# Substitutions in a minibinder against a Streptomyces tetratricopeptide repeat protein

A tyrosine marks the middle of the site on this target, a tetratricopeptide repeat protein from Streptomyces (possibly a single domain of it). To one side lie leucine, alanine and methionine residues, and to the other a more polar surface bearing aspartates.

Target sequence: MSNLAGAYLAMGDLGQAIPLYERTLADSERVLGADHPDTLLSRNNLAGAYAQAGRIDDAITLLEQLVTDFERVLGPEHPHTLSARHNLALWREKAGDTAVHQPTD

Starting minibinder, 84 residues: MSERAEEIFRELLRDGREFEARGPEAGDEFEEYVRRRLREIERIEDEEDRRRLLRALAAVEADLAPVYGPERLKELFRAVLEAL

Predicted complex (target, then binder):
Amino acid sequence: MSNLAGAYLAMGDLGQAIPLYERTLADSERVLGADHPDTLLSRNNLAGAYAQAGRIDDAITLLEQLVTDFERVLGPEHPHTLSARHNLALWREKAGDTAVHQPTD
Amino acid sequence: MSERAEEIFRELLRDGREFEARGPEAGDEFEEYVRRRLREIERIEDEEDRRRLLRALAAVEADLAPVYGPERLKELFRAVLEAL
Repeated sequence: MSNLAGAYLAMGDLGQAIPLYERTLADSERVLGADHPDTLLSRNNLAGAYAQAGRIDDAITLLEQLVTDFERVLGPEHPHTLSARHNLALWREKAGDTAVHQPTD
Repeated sequence: MSERAEEIFRELLRDGREFEARGPEAGDEFEEYVRRRLREIERIEDEEDRRRLLRALAAVEADLAPVYGPERLKELFRAVLEAL
């Protein structure tokens, strides 16, 4: 399902995938602006990398901020906003399905 | 970032989304796209701009690994990272 860091996993170093996404997000914020849809997509990819690394709570937290930013910037009915809300629901289900405690439901 | 480098950066992110939307049938075209962009980025004179563009290209490859399978992208991904 979530294989966003798959190439690094194939090379045996997921730890290098996260800094790659973090640096690209910073560049996108400078080049496109924090509110640009492609910058918000870069955050979504970083959230996926966190989830792949087993940092599910961090991934959900980042995706919650992403949904808020999409709603503010693009509106609640924009396709990117709807997609982000859908992904958040999926990640929350996965966190609940693993029976890991989650303080925000 | 120079005006040319910013144009390439915007194109990389846009084109990555377009390849994702086309789905798994576009894998050969995506691999050729990456090779073309790598050659283009290598001609960018400013070292910092080149590094930013290479990171963006690598991120687009990582985004598309689930679509095409990470094994077919592995050597191109490594080539982009080695250029950093």

All the structures and binding outcomes here came from computation, and none was measured.

In the starting model, binder helix 3 crossed that tyrosine, target Tyr21, with binder Asp63 hydrogen-bonded to it and binder Arg52 and Arg55 salt-bridged to target Asp27. Helix 1 lay along target Val31, Leu32 and Asp38, and helix 4 reached target Met11. Each step changed the current lead, meaning the best design up to that point.

1. With p.Ala59Val, the predicted affinity of the binder for the target rose sharply. In helix 3, Ala59 had rested against target Tyr21 and Thr24, and valine kept both while also reaching Leu20. Its branched side chain probably filled nonpolar space that a lone methyl group had left open. The substitution was carried forward.

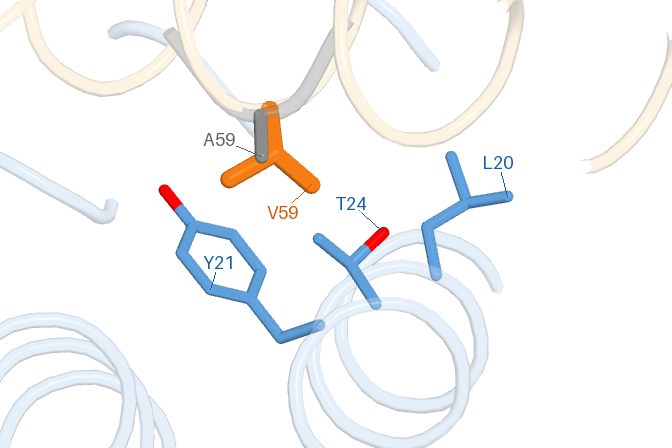
Binder p.Ala59Val beside target Leu20, Tyr21 and Thr24, with the old side chain in gray, the new one in orange and target residues in blue. Each close-up shows one of several predicted models, with close polar atoms joined by dashes; only those that persist from model to model count as bonds in the text.

2. The variant with p.Arg17Gln and p.Leu81Tyr was predicted to show much weaker binding than the current lead. Binder Arg17 in helix 1 had lain against target Leu41, and binder Leu81 in helix 4 against target Met11. The variant could not be placed reliably on the target, so there were no new contacts to interpret. The lost charge, the bulkier ring or both could have been responsible, and neither change was kept.

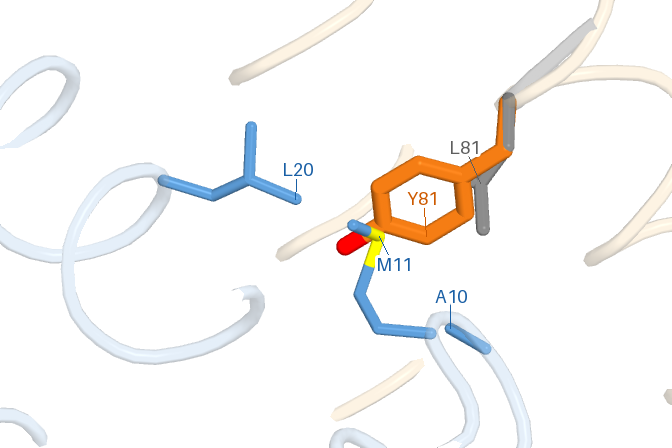
Binder p.Leu81Tyr, overlaid on the earlier design's pose, with target Ala10, Met11 and Leu20.

3. The variant with p.Glu47Pro and p.Phe77Tyr was expected to bind more tightly than the current lead. Binder position 47, near the start of helix 3, had no lasting target contact before or after. In helix 4, Phe77 had by then only grazed target Leu9, and tyrosine brushed Ala17 and Leu20 instead. Elsewhere, binder Ala62 gained contact with target Tyr21, and binder Pro70 with target Ala10. Proline often suits the first turn of a helix, and tyrosine a partly exposed edge, but neither could be credited alone. Both were carried forward.

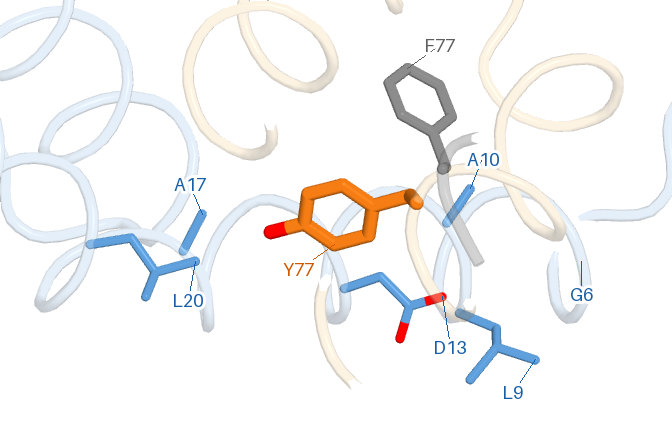
Binder p.Phe77Tyr with nearby target residues, including Leu9, Ala10, Ala17 and Leu20.

4. With p.Val59Phe, the modelled affinity fell steeply. Valine had sat against target Leu20 and Tyr21, whereas the ring left Leu20 and spread across Tyr21, Thr24, Ser42 and Asn45. Binder Ala58 and Pro66 picked up contacts, but binder Asp63 lost both its packing and its hydrogen bond with target Tyr21. The position apparently had room for a little more than alanine, while a ring displaced a useful polar neighbor. Valine stayed.

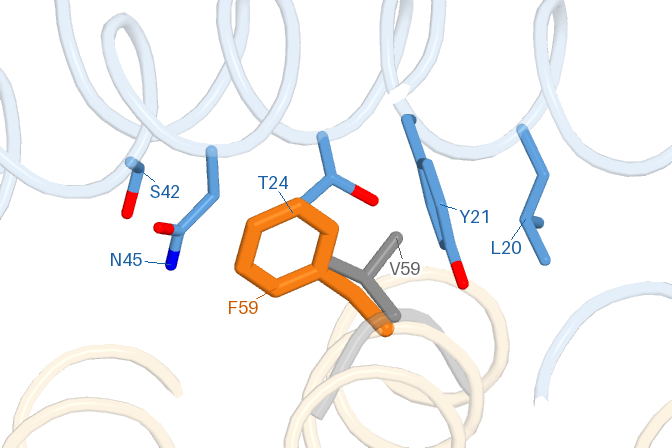
Binder p.Val59Phe among target Leu20, Tyr21, Thr24, Ser42 and Asn45.

5. The p.Ala56Arg variant was predicted to show far weaker binding than the current lead. Ala56 in helix 3 had just reached target Thr24, and with arginine no dependable arrangement of the complex emerged. A long, charged side chain may not have fitted where the helices approached each other, so a light contact need not mean spare room. Alanine was retained.

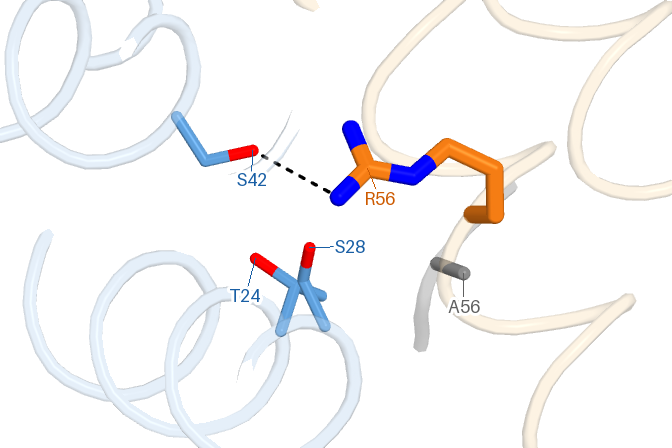
Binder p.Ala56Arg near target Thr24, Ser28 and Ser42.

6. The p.Ala62Leu variant was expected to bind the target more tightly than the current lead. Alanine at this helix 3 position had met only target Tyr21, while leucine also reached Tyr8, Met11 and Ala17. Those residues formed a largely nonpolar patch, and covering it with a longer aliphatic side chain plausibly explained the gain. This variant became the current lead.

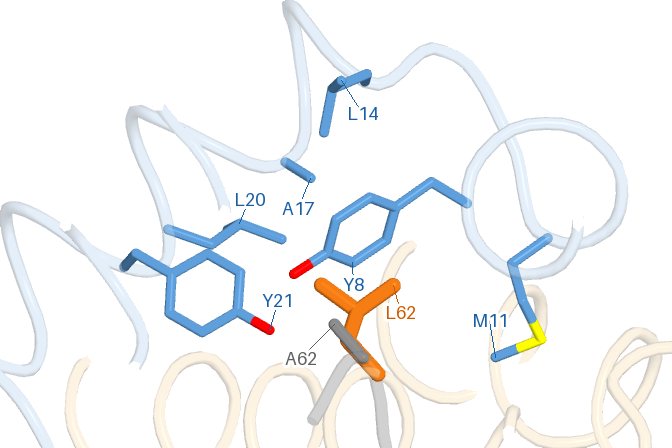
Binder p.Ala62Leu with target residues including Tyr8, Met11, Ala17 and Tyr21.

7. With p.Leu64Ala and p.Leu81Val, the computed affinity stayed about where it was. Binder position 64 in helix 3 made no persistent target contact as either residue, and shortening Leu81 removed only a glancing touch on target Leu20. Neither leucine seemed to contribute much to the interface, and the lead was unchanged.

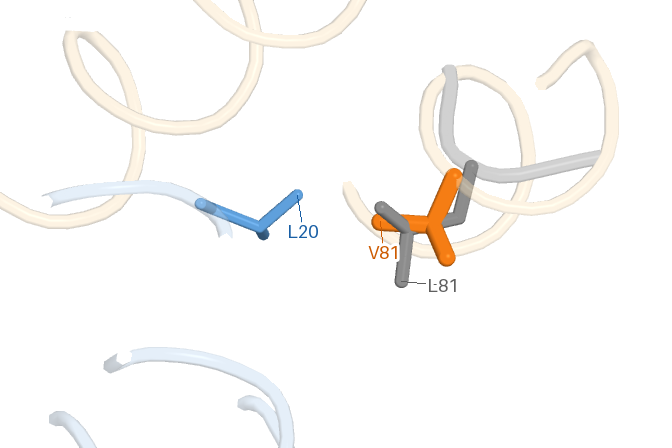
Binder p.Leu81Val and target Leu20.

8. The variant with p.Leu13Phe and p.Leu62Ala was predicted to show weaker binding than the current lead. In helix 1, Phe13 kept leucine's contact with target Asp38 and added Thr24. Binder Ala62, however, merely skimmed target Leu4, Met11 and Tyr21, giving up leucine's close fit. Other contacts shifted both ways, with binder Leu73, for instance, leaving target Met11. Reversing step 6 was a likely cost, although the phenylalanine's share could not be separated. The pair was dropped.

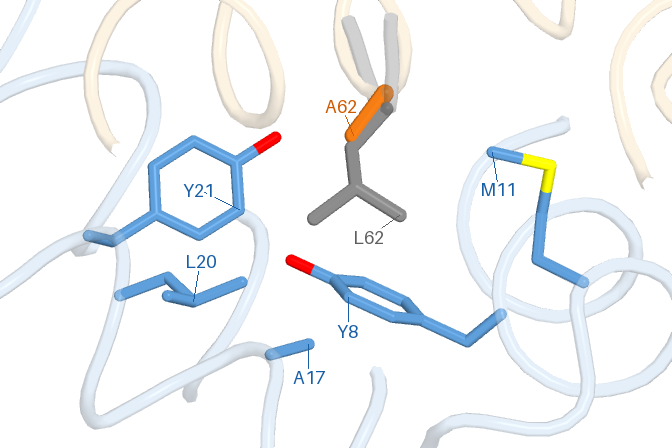
Binder p.Leu62Ala facing target Tyr8, Met11, Ala17, Leu20 and Tyr21.

9. The p.Arg17Tyr variant was expected to bind more weakly than the current lead. Binder Arg17 had formed a salt bridge with target Asp38. Tyrosine lay against target Asp38 and Leu41 and hydrogen-bonded to both the side chain and backbone of Ser42, while binder Leu13 lost contact with target Asp38. The new hydrogen bonds apparently did not make up for the lost charge pair and neighboring packing, and arginine remained.

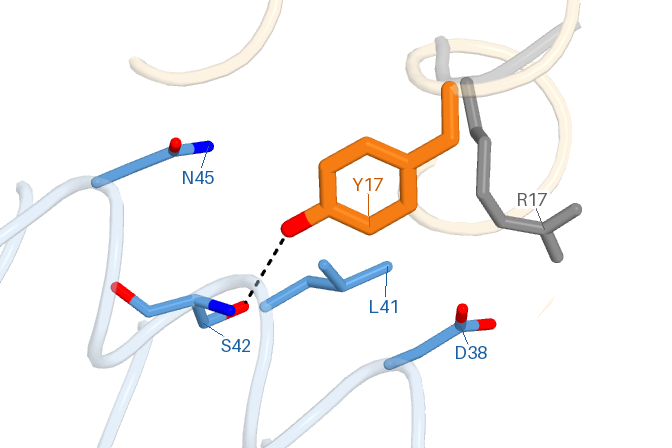
Binder p.Arg17Tyr beside target Asp38, Leu41, Ser42 and Asn45.

10. With p.Tyr33Glu, the predicted affinity was essentially unchanged. The position lay in binder helix 2, away from the interface, and neither side chain engaged the target. A new contact between binder Met1 and target Asp27 brought no evident benefit. The substitution was not adopted.

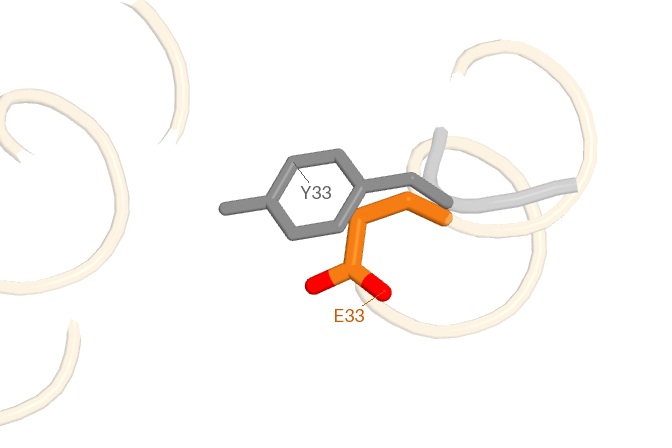
Binder p.Tyr33Glu, with no target residue near enough to be drawn.

11. The p.Glu61Leu variant showed modelled binding on par with the current lead. Both glutamate and leucine at this helix 3 position only brushed target Met11, although binder Val59 regained contact with target Thr24. Unlike neighboring position 62, this one seemed too peripheral for leucine to bury much surface. The lead kept its glutamate.

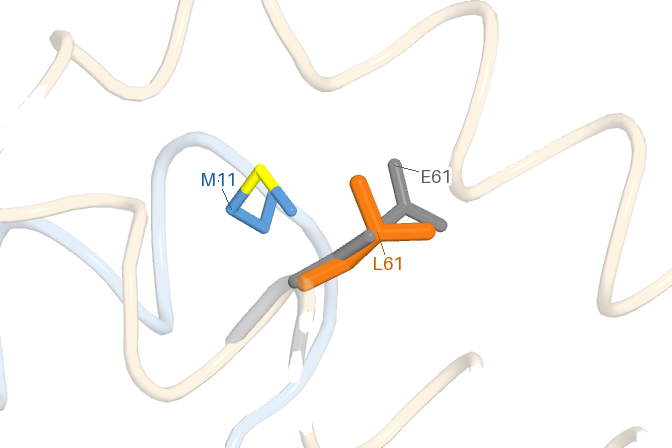
Binder p.Glu61Leu near target Met11.

12. The variant with p.Ala58Phe and p.Leu81Trp was expected to bind far more weakly than the current lead. Both original residues had lightly touched target Leu20. Binder Phe58 in helix 3 now pressed on target Met11 and Leu20, and binder Trp81 on target Gln16. Meanwhile, binder Leu62 lost target Tyr8 and Ala17, and binder Ala65 lost target Met11. One or both rings may have propped the binder away from the nonpolar patch. Neither was kept.

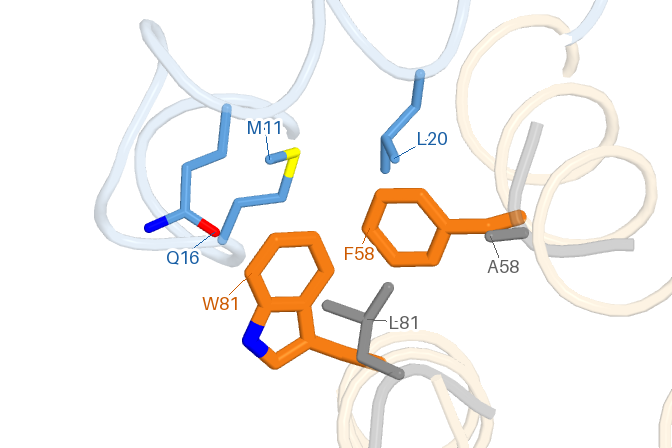
Binder p.Ala58Phe and p.Leu81Trp with target Met11, Gln16 and Leu20.

13. With p.Glu20Ile and p.Leu81Val, the computed affinity held roughly level. Binder position 20 in helix 1 had no stable target contact in either form, and Val81 again fell short of target Leu20. As in step 7, that faint contact appeared dispensable. The current lead stood.

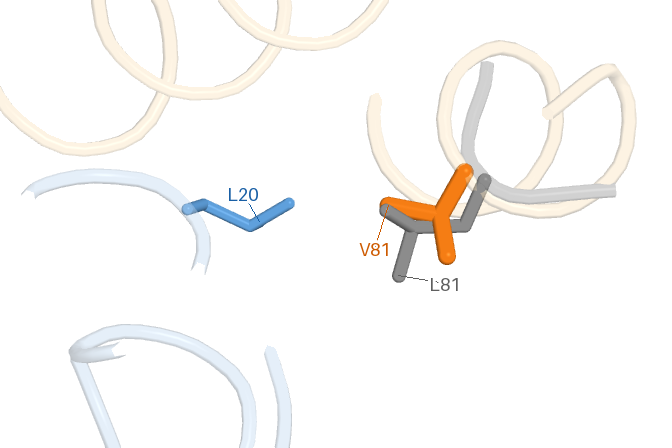
Binder p.Leu81Val shown with target Leu20.

14. The p.Leu13Tyr variant was predicted to show weaker binding than the current lead. Leucine had contacted target Asp38, and tyrosine added Thr24 and Ser42, with a hydrogen bond to the serine. Along helix 1, binder Phe9 gained target Leu32, but binder Arg10 lost its packing on target Val31. These contacts did not clearly explain the decline. A ring here may have nudged the helix, which would also be compatible with step 8. Leucine stayed.

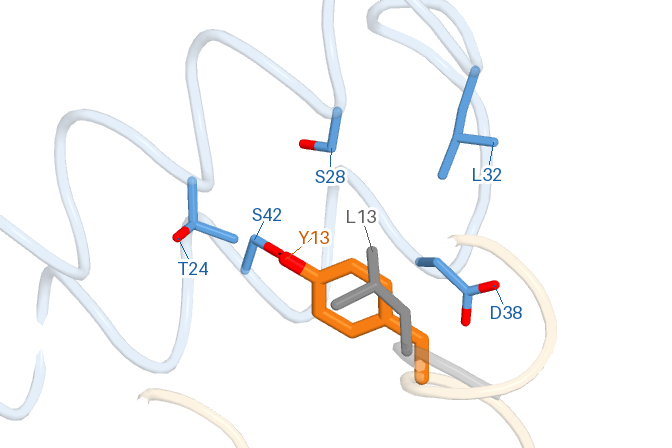
Binder p.Leu13Tyr among target Thr24, Ser28, Leu32, Asp38 and Ser42.

15. The p.Leu73Asp variant was expected to bind less tightly than the current lead. Leu73 in helix 4 had leaned on target Met11, whereas aspartate only grazed target Leu4. Binder Ala65 also lost target Met11, and binder Pro66 and Pro70 lost target Ala7. A short, charged side chain probably suited this nonpolar surface poorly and loosened the surrounding packing. It was not carried forward.

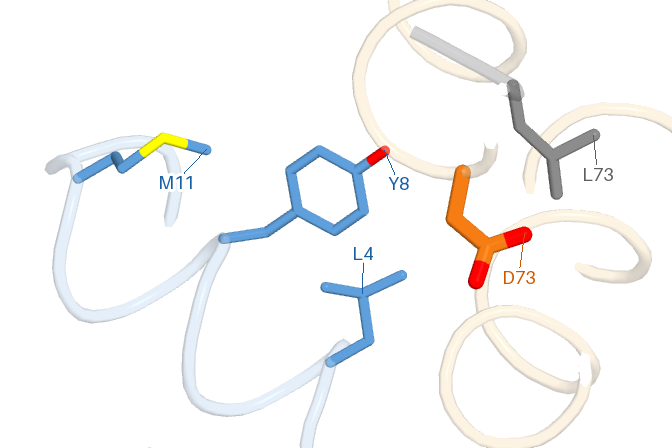
Binder p.Leu73Asp near target Leu4, Tyr8 and Met11.

16. With p.Phe9Arg and p.Tyr77Phe, the predicted affinity dropped sharply. Binder Phe9 in helix 1 had covered target Thr24, Asp27, Ser28 and Val31, and binder Tyr77 had by then settled against target Met11. No trustworthy placement was found for the variant. Replacing the well-packed Phe9 ring with a charge was a plausible cause, but the two substitutions were not tested separately. Both were discarded.

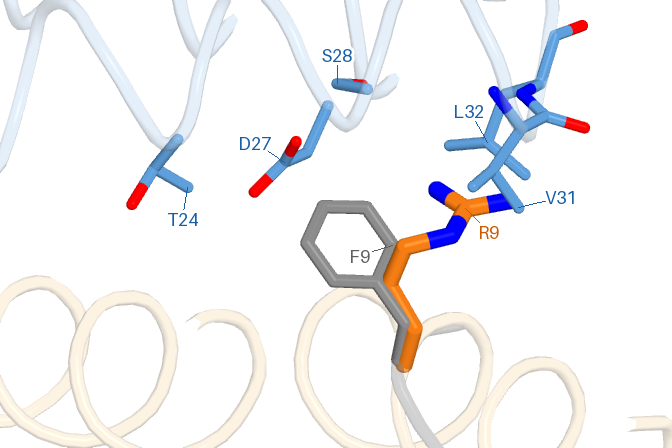
Binder p.Phe9Arg, overlaid on the earlier design's pose, with target Thr24, Asp27, Ser28, Val31 and Leu32.

The best design overall came from step 6 and carried p.Glu47Pro, p.Ala59Val, p.Ala62Leu and p.Phe77Tyr. It was predicted to bind far better than the starting design, with a confidently modelled interface.

Final sequence: MSERAEEIFRELLRDGREFEARGPEAGDEFEEYVRRRLREIERIEDPEDRRRLLRALAVVELDLAPVYGPERLKELYRAVLEAL

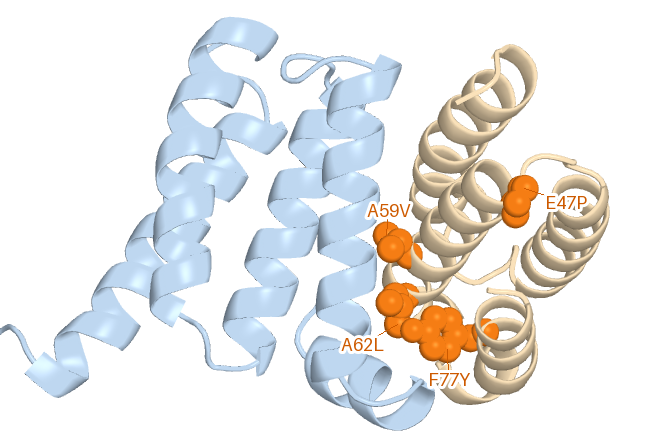
The whole final complex, with the target in pale blue, the binder in pale orange and the side chains that differ from the start as orange spheres.

For this target, the predictions favored moderately sized aliphatic side chains around Tyr21. The clearest cases were binder Val59, against target Leu20 and Tyr21, and binder Leu62, against target Tyr8, Met11, Ala17 and Tyr21. They also preferred leucine to aspartate at binder position 73, beside target Met11. At target Asp38, binder Leu13 and the positively charged Arg17 each fared better than tyrosine. Binder Pro47 and Tyr77 were supported only as a pair.

The modelled interface also rested on the binder's aromatic Phe9, on Arg10 hydrogen-bonding to the backbone of target Val31, on Arg52 and Arg55 pairing with target Asp27, and on Asp63 hydrogen-bonding to target Tyr21 and Asn45, though none of these was changed alone. Substitutions at binder positions 20, 33, 61 and 64, and valine at 81, made little difference. The predictions argued against arginine at 56, phenylalanine at 59, large rings at 58 and 81 together, and the pairs that removed Phe9 or Arg17. In general, they favored added bulk where it extended nonpolar packing and left the neighboring contacts intact.